Antibody variants against a CdiI immunity protein domain

The target was a CdiI immunity protein domain-containing protein from Streptomycetaceae.

Target sequence: MRGCDVPYHLRFFFEYGVDHTPLWPGPPAAPDVDSPYGSPCELERLPISPAIRAELERLCAWYQSSLDWDYPPDPSPWPAEQWELFGQQADAVLETLRHELGDGWVVMDLRKPS

Starting antibody Fv, with each chain numbered sequentially (H: heavy, L: light, target residues unprefixed): VH: QVQLQESGPGLVKPSETLSLTCTVSGFSVKFFSGHWVRQAPGKGLEWLGVILAEGRTHYNTPFTSRLTISVDTSKNQFSLKLSSVTAADTAVYYCARGLQFTLDHWGQGTLVTVSS VL: EIVLTQSPDFQSVTPKEKVTITCRASQSVSSDLHWYQQKPDQSPKLLIKHASYLESGIPSRFSGSGSGTDFTLTINSLEAEDAATYYCQQSHYRPWTFGQGTKLEIK

Folding the sequences together gives this model.
């Protein structure tokens, strides 16, 4: 393509109700993913190993249990040590994900809003 | 480009059901939360409730018996029904997209008047 | 439910002035506090998310700070188009709640 060769961007964060991917398109988004501002990225469309896909899916599903759907306005049913463990595992997968994707991609960690 | 648009009757009689639809474009309702917020004339914003991407709903406490929020993924719409309305339910009703605990895009709003 | 109390309710301001709006929560909401701008006859627009993060497309004259119970929205050099009502909103506890609003008018 003759245009600008800027890396594609992914935004990394977990969302309640989205239990299968924590990756959201750009901008700029790869052509093989949905609209940059639309649907989250389907992991099978990304050039990542099945092992990373499985770990991302596992963390998304696990994240869903951090919200108490039955007892608002309760805080999360996760104790502080469970949040810490989740964060450590999310940090580890993010590092491996960045390594697997390589220089053509930027993964922005937006678990802490930018 | 993300857009949300409310539609429905602008006039509803007391004791009847207020029914609104939010039609969205630029994103899929099946991957985002859909929220309803209202604003009585000259007043502030009141959060009514949410439908999460996986379909579960949560309603503000005063509305738990009267409010239903639903989604139609085939039409890319989510909807609000508020039963047994009174004059106190007269307001501008907004639909909004939820992401990361914020309401990052809002519809234009539609005024619903509850009057005989 | 969490009550958000904004101060002031109303302020008449001169362009280019620095404006400060506060929001106090009835109990800690951590950093789960967001700011919206609503211009006359328009829908609200997200300005600041999670206390201090500027939403994409919002001018850099807007900033937010605070955590826990005390939060501040600052407009560093007011423009005429900033005449609006400003709302804080917390998402730490359900139900989500908004402050009562702060109306800014241009002198």
């Amino acid at each position: 393509m003759r245009g600008c060769d800027v890396p594609y961007h992914l935004r990394f964060f977990f969302e309640y109700g989205v239990d299968h991917t924590p990756l959201w398109p750009g901008p700029p988004a790869a052509p093989d993913v949905d609209s940059p501002y639309g649907s989250p990225c389907e992991l099978e469309r990304l050039p990542i190993s099945p092992a990373i896909r499985a770990e991302l899916e596992r963390l998304c599903a696990w994240y869903q249990s951090s919200l108490d759907w039955d007892y608002p306005p309760d805080p999360s049913p996760w104790p502080a040590e469970q949040w810490e463990l989740f964060g450590q595992q999310a940090d580890a997968v993010l590092e491996t994900l960045r390594h697997e994707l390589g220089d053509g991609w930027v993964v922005m960690d937006l678990r802490k809003p930018s | 480009q993300v857009q949300l648009q409310e539609s429905g009757p602008g006039l509803v009689k007391p004791s009847e059901t207020l029914s609104l639809t939010c039609t969205v474009s630029g994103f899929s309702v099946k991957f985002f939360s859909g929220h309803w917020v209202r604003q009585a004339p000259g007043k502030g914003l009141e959060w009514l409730g949410v439908i999460l991407a996986e379909g579960r709903t949560h309603y503000n406490t005063p509305f738990t018996s009267r409010l239903t929020i639903s989604v139609d993924t085939s039409k890319n719409q989510f909807s609000l029904k508020l039963s047994s309305v009174t004059a106190a339910d007269t307001a501008v009703y907004y639909c909004a997209r939820g992401l990361q605990f914020t309401l990052d895009h809002w519809g234009q709003g539609t005024l619903v008047t509850v009057s005989s | 439910e969490i009550v958000l109390t904004q101060s002031p309710d109303f302020q008449s301001v001169t362009p280019k002035e620095k404006v400060t709006i506060t929001c106090r929560a009835s109990q800690s909401v951590s950093s789960d506090l967001h700011w919206y701008q609503q211009k006359p006859d328009q829908s609200p627009k997200l300005l600041i998310k999670h206390a201090s993060y500027l939403e994409s497309g919002i001018p850099s004259r807007f900033s937010g700070s605070g955590s826990g119970t005390d939060f501040t929205l600052t407009i560093n050099s007011l423009e005429a188009e900033d005449a609006a009502t400003y709302y804080c909103q917390q998402s730490h506890y359900r139900p989500w709640t908004f402050g009562q609003g702060t109306k800014l008018e241009i002198k």

Nothing was measured in a laboratory, and every structure and outcome below is a computed prediction.

The model output for H:Phe101→Ile indicated greatly impaired binding relative to the starting sequence, the initial working design. The phenylalanine, in CDR-H3, had rested against Tyr16 of the target, and the mutant could not be placed with confidence. A smaller, branched side chain probably could not replace the meeting of two aromatic rings.

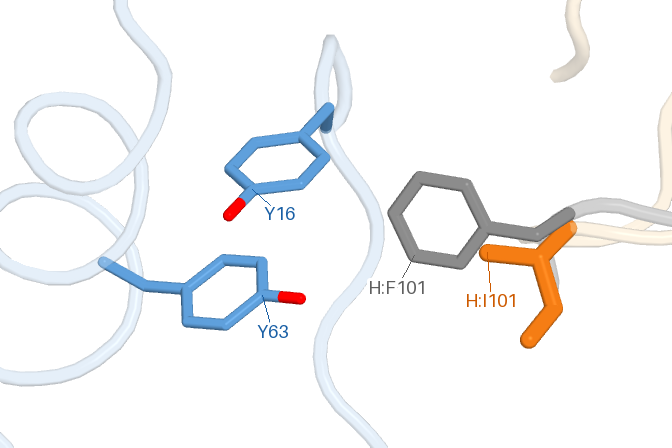
H:Phe101→Ile overlaid on the earlier pose near Tyr16 and Tyr63, with the old side chain gray, the new one orange and target residues blue. Dashes in these pictures mark polar contacts in a single prediction; the discussion ignores those that don't recur across predictions.

For the mutant carrying H:Ala53→Asn/H:Arg56→Leu/L:Arg94→Phe, predicted association was strongly disfavored relative to the working design. In CDR-H2, H:Ala53 had lain against Gly17 and H:Arg56 against Trp69, while L:Arg94 of CDR-L3 had touched Leu67 and Pro72. No reliable complex emerged, and the loss could not be assigned to any one mutation.

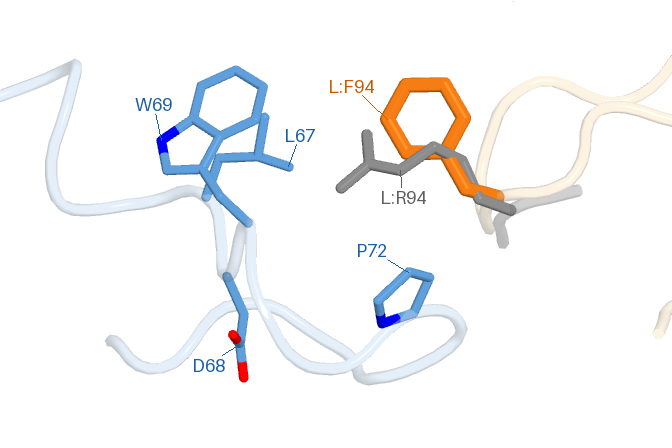
L:Arg94→Phe overlaid on the earlier pose near Leu67, Trp69 and Pro72.

The computed affinity of H:Arg56→Leu/H:Leu99→His/L:Arg94→Leu came out far behind that of the working design. Besides removing the same arginines, this mutant put a polar ring where H:Leu99 of CDR-H3 had nestled among Phe13, Glu15 and Trp24. Histidine may have suited that largely aromatic patch poorly, although the new arrangement was too uncertain to inspect.

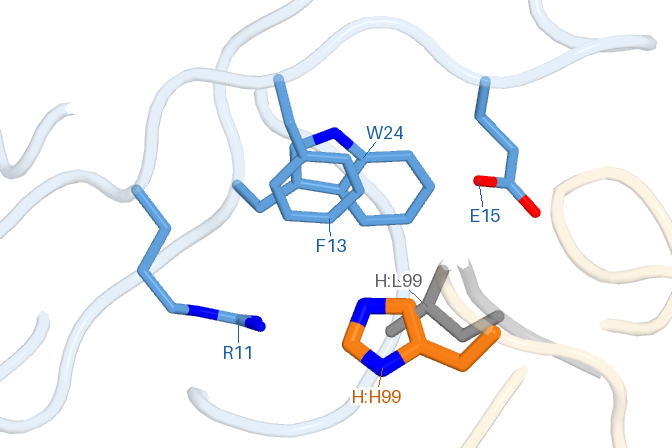
H:Leu99→His overlaid on the earlier pose near Phe13, Glu15 and Trp24.

Against the working design, H:Gly26→Ala/H:Ala53→Leu/H:Phe101→His lost heavily on predicted affinity. H:Gly26 of CDR-H1 had only grazed Tyr37 and Gly38. Extra bulk against Gly17 and a more polar partner for Tyr16 were both plausible liabilities, but the model offered no dependable structure in which to examine them.

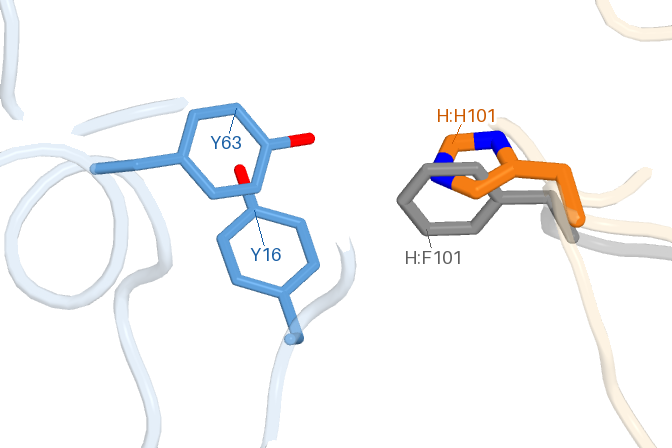
H:Phe101→His overlaid on the earlier pose near Tyr16 and Tyr63.

In the computational screen, H:Glu54→Lys was predicted to strengthen binding. The glutamate in CDR-H2 had simply touched Gly17, whereas lysine kept that contact and formed a salt bridge with Asp19. Placing a positive charge instead of a negative one near this carboxylate was the likely source of the gain. Elsewhere, H:Phe27 settled against Gly38, and H:Arg56 gained a hydrogen bond to the Trp69 backbone. This mutant became the working design.

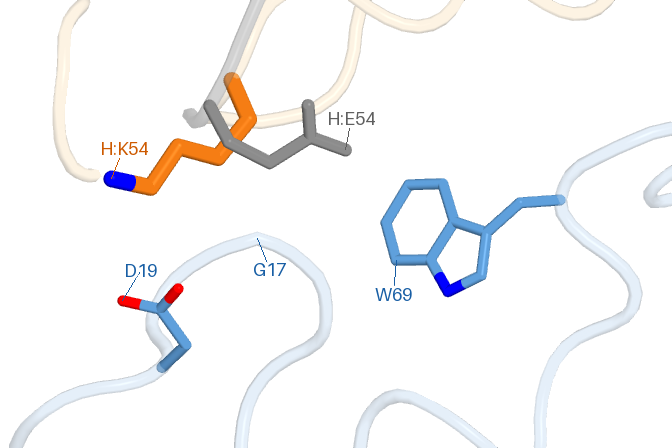
H:Glu54→Lys with Gly17, Asp19 and Trp69.

The model output for H:Phe31→Tyr/H:Gln100→Ala/L:Asp32→Phe indicated severely impaired binding. H:Phe31 of CDR-H1 had fitted against His20, Ser39 and Pro40, while L:Asp32 of CDR-L1 had no stable partner. H:Gln100 of CDR-H3 had touched Phe13, hydrogen bonded to Glu15 through its main chain, and reached the Leu110 backbone with its amide. Alanine could not supply that last bond, which may have contributed to the absence of a well-defined complex.

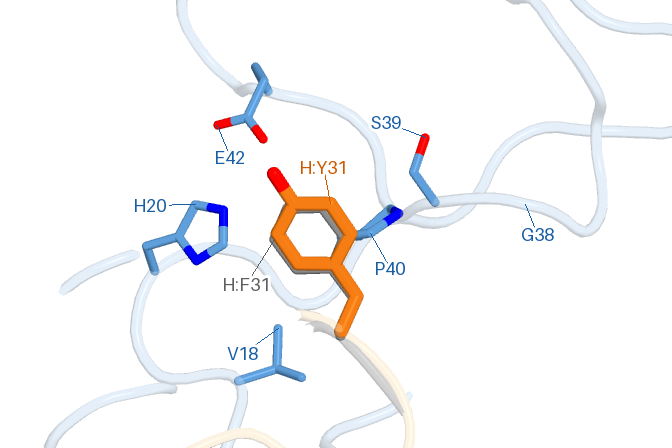
H:Phe31→Tyr overlaid on the earlier pose near His20, Ser39 and Pro40.

With H:Gln100→Gly alone, modelled association was strongly disfavored relative to the working design. No trustworthy placement remained. Glycine removed the side chain that had engaged Phe13 and Leu110, and its flexibility may also have loosened the stretch of main chain that bonded to Glu15.

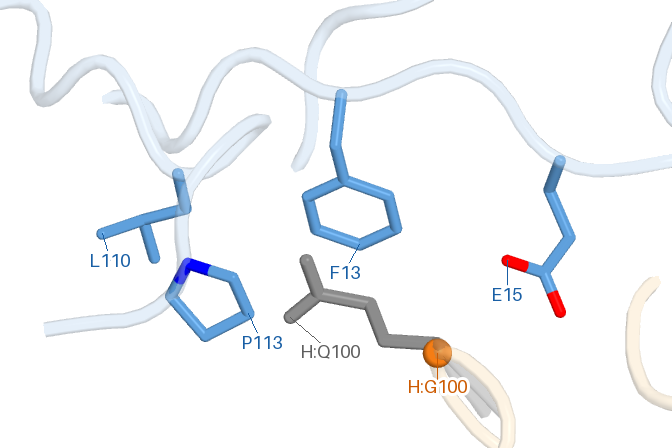
H:Gln100→Gly overlaid on the earlier pose near Phe13, Glu15 and Leu110.

The predicted affinity of H:Lys54→Asn/H:Gln100→Met/L:His50→Val came out behind that of the working design. H:Asn54 touched Gly17 and Trp69 but lacked the salt bridge, and H:Phe27 lost its hold on Gly38. In CDR-L2, valine met Pro113 as histidine had. H:Met100 preserved the Phe13 contact and the main-chain bond to Glu15, exchanging the hydrogen bond to Leu110 for packing. A long, uncharged side chain thus seemed a better substitute for glutamine than glycine had been.

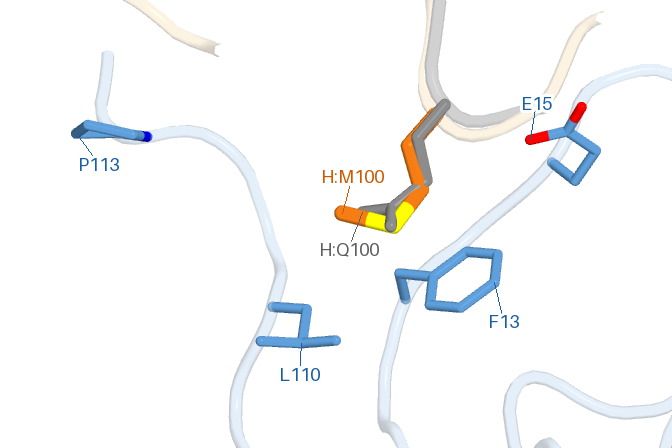
H:Gln100→Met with Phe13, Glu15, Leu110 and Pro113.

Against the working design, H:Phe31→Ala lost on computed affinity. The ring had spanned His20, Ser39 and Pro40, but the methyl group reached only Pro40, and the contact between H:Phe27 and Gly38 again disappeared. This patch appeared to need a large side chain to cover it.

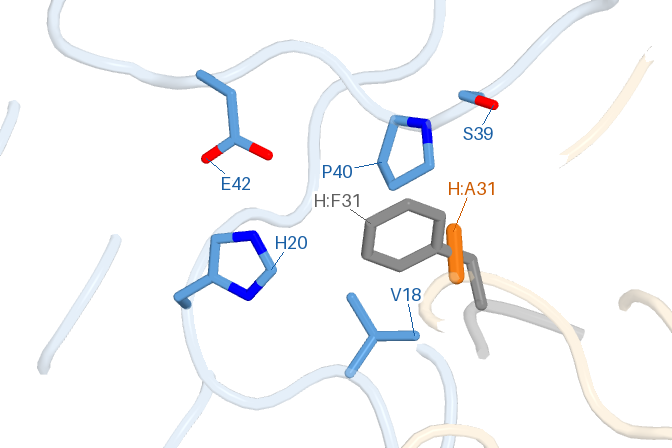
H:Phe31→Ala with His20, Ser39 and Pro40.

In the screen, H:Leu99→Trp was predicted to weaken binding sharply. Leucine had fitted among Phe13, Glu15 and Trp24, whereas the tryptophan mutant found no convincing fit. Hydrophobicity alone was apparently insufficient, and the indole was probably too large for the space.

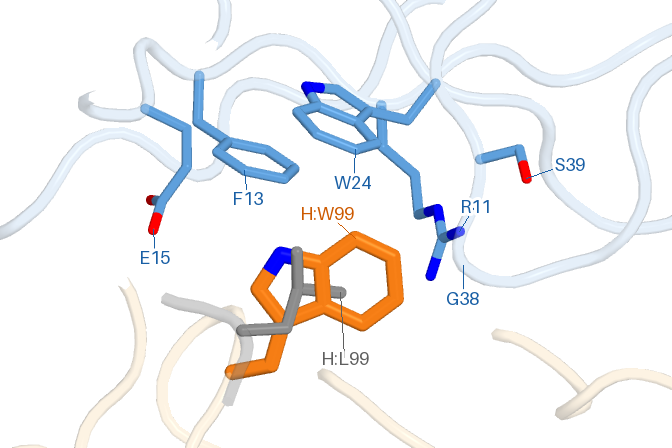
H:Leu99→Trp with Arg11, Phe13, Glu15 and Trp24.

The model output for H:Ala53→Pro/H:His58→Phe/L:Arg94→Lys indicated improved binding. Each new residue kept the partners its predecessor had in the working design: Gly17 for H:Pro53, Pro73 for H:Phe58 of CDR-H2, and Pro72 and Pro73 for L:Lys94. The contacts therefore did not explain the gain. Proline may have stiffened CDR-H2, or phenylalanine may have offered Pro73 a less polar face. All three mutations entered the working design.

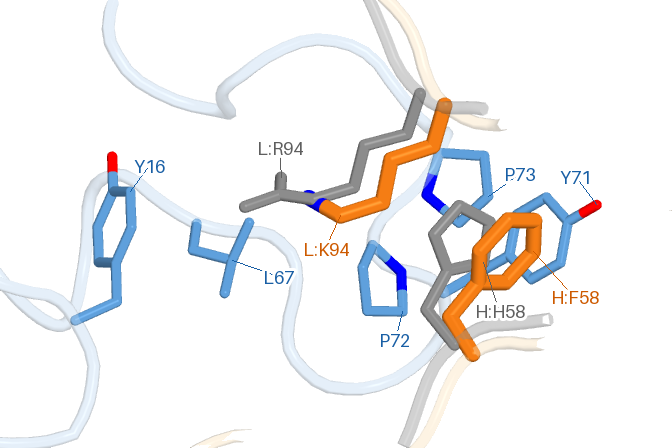
L:Arg94→Lys and H:His58→Phe with Tyr16, Leu67, Pro72 and Pro73.

For the mutant carrying H:Phe31→Tyr/H:Lys54→Asp/H:Gln100→Gly, predicted association was far less favorable than for the working design. Its geometry was unresolved. The glycine mutation had already been damaging alone and might have sufficed here, while aspartate replaced the salt-bridge partner of Asp19 with a like charge. The effect of the tyrosine could not be separated out.

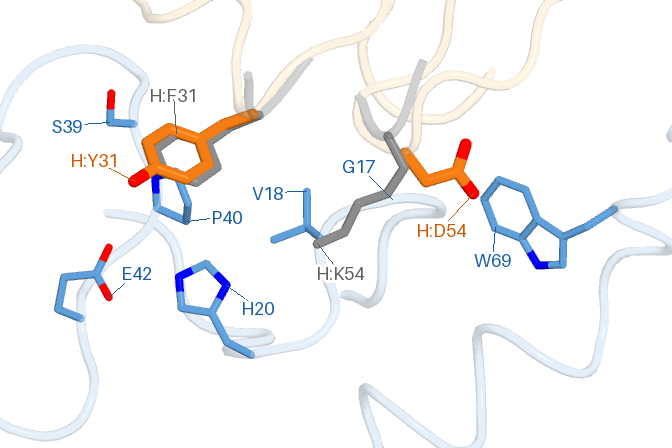
H:Phe31→Tyr and H:Lys54→Asp overlaid on the earlier pose near Gly17, His20, Pro40 and Trp69.

The computed affinity of H:Ser28→His came out about even with that of the working design. In CDR-H1, serine had brushed Ser39 and histidine brushed Gly38, while L:Lys94 lost contact with Pro72. Neither serine nor histidine seemed engaged enough to matter, and the mutation was not kept.

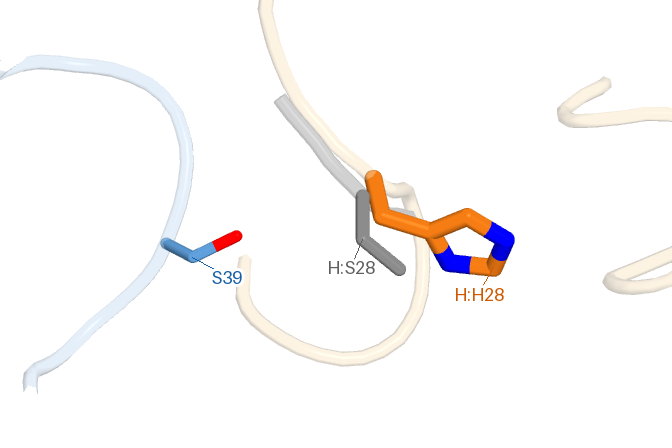
H:Ser28→His with Ser39.

Against the working design, L:His50→Met roughly tied on predicted affinity. Histidine had leaned on Pro113, and methionine leaned on the adjacent Lys112. One contact near the end of the target chain was apparently traded for another of similar worth, and histidine was retained.

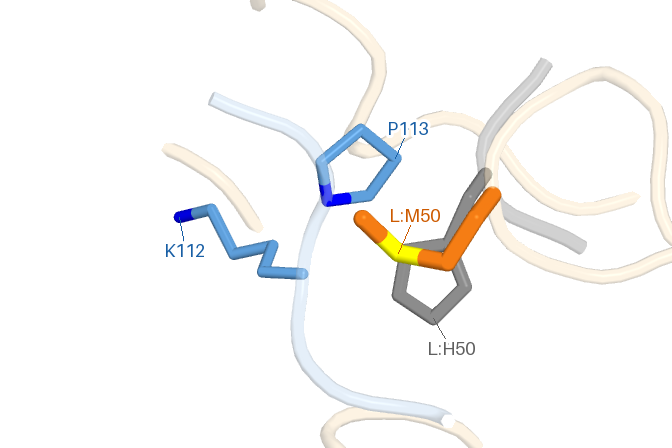
L:His50→Met with Lys112 and Pro113.

In the screen, H:Gly26→Leu/H:Pro53→Leu/H:Gln100→Asp was predicted to weaken binding greatly. The leucines added bulk near Tyr37 and Gly38 and against Gly17. Aspartate, shorter than glutamine and lacking its amide, would probably have forfeited the bond to Leu110 while bringing negative charge close to Glu15. No credible complex was available to check these possibilities.

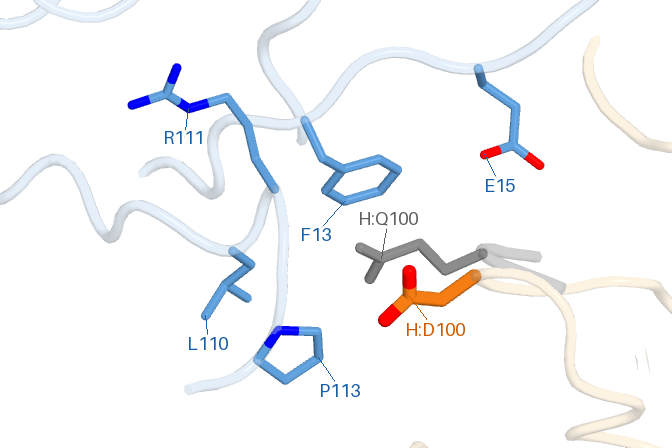
H:Gln100→Asp overlaid on the earlier pose near Phe13, Glu15 and Leu110.

The model output for H:Ser28→Arg/H:Leu99→Asn/L:Tyr53→Phe indicated severely impaired binding. The antibody had no well-determined position on the target. Asparagine put a polar amide where leucine had met Phe13 and Trp24. In CDR-L2, L:Tyr53 had touched Pro113 and hydrogen bonded to the Ser114 backbone, a bond that a phenylalanine side chain could not make. Either change could have been costly, and a contribution from the peripheral arginine was not excluded.

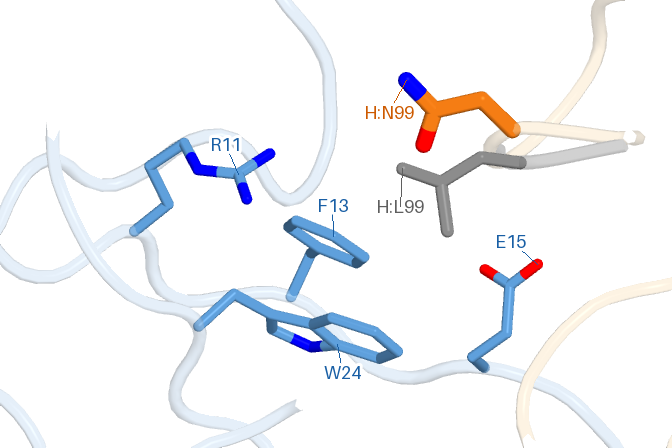
H:Leu99→Asn overlaid on the earlier pose near Phe13, Glu15 and Trp24.

For the mutant carrying H:Phe32→Tyr/L:Lys94→Arg/L:Pro95→Leu, predicted association was favored over the working design. In CDR-L3, the restored arginine hydrogen bonded to Tyr16 and lay against Leu67 and Pro72, where lysine had met Pro72 and Pro73. L:Leu95 now covered Pro73, whereas the proline it replaced had made no lasting contact. In CDR-H1, H:Tyr32 kept Trp24 but gave up Gly38 and Ser39, and elsewhere H:Pro53 gained Val18. Fuller engagement by CDR-L3 plausibly explained the gain, although no mutation was tested alone. All three were carried forward.

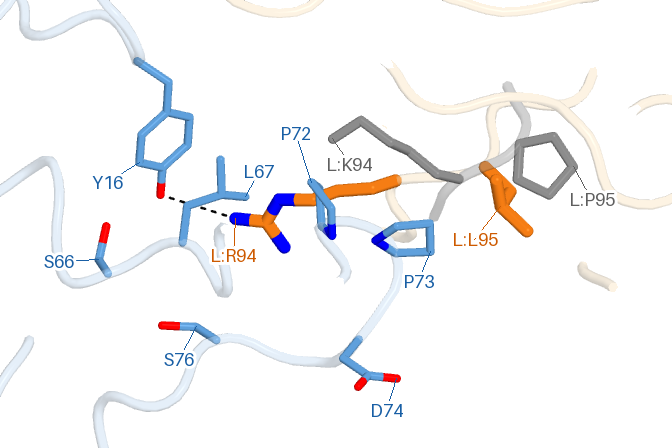
L:Lys94→Arg and L:Pro95→Leu with Tyr16, Leu67, Pro72 and Pro73.

This last mutant was the best of the series, with a confidently modelled interface and far better predicted binding than the start. Its net differences were H:Phe32→Tyr/H:Ala53→Pro/H:Glu54→Lys/H:His58→Phe/L:Pro95→Leu.

Final sequence: VH: QVQLQESGPGLVKPSETLSLTCTVSGFSVKFYSGHWVRQAPGKGLEWLGVILPKGRTFYNTPFTSRLTISVDTSKNQFSLKLSSVTAADTAVYYCARGLQFTLDHWGQGTLVTVSS VL: EIVLTQSPDFQSVTPKEKVTITCRASQSVSSDLHWYQQKPDQSPKLLIKHASYLESGIPSRFSGSGSGTDFTLTINSLEAEDAATYYCQQSHYRLWTFGQGTKLEIK

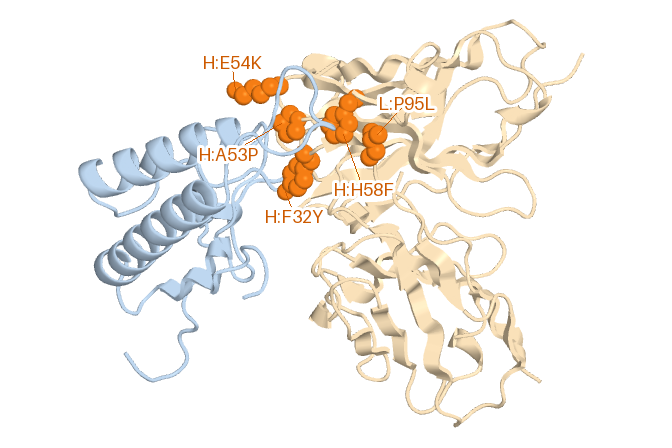
The final complex, with the target pale blue, the antibody pale orange and side chains that differ from the start as orange spheres.

Taken together, the predictions favored an interface anchored by CDR-H3: a medium-sized aliphatic H:Leu99 against Phe13 and Trp24, a long, neutral H:Gln100 bonding to Glu15 and Leu110, and an aromatic H:Phe101 against Tyr16. They also favored a large ring at H:Phe31, over His20, Ser39 and Pro40, and a positive charge at H:Lys54, opposite Asp19. Single mutations supported each of these positions.

Around that core, the preferred design covered the target loop from Leu67 to Pro73 with the nonpolar H:Leu52, H:Phe58 and L:Leu95 and the hydrogen-bonding H:Arg56 and L:Arg94, and set H:Pro53 against Gly17 and Val18. These choices rested only on modelled contacts or grouped mutations. H:Ser28 and L:His50 each tolerated the one replacement tested alone. The predictions argued against enlarging H:Leu99 to tryptophan, stripping the side chain from H:Gln100, removing the ring of H:Phe31 or H:Phe101, and facing Asp19 with an acid. Less directly, they also disfavored polar replacements for H:Leu99 and leucine or asparagine in place of H:Pro53.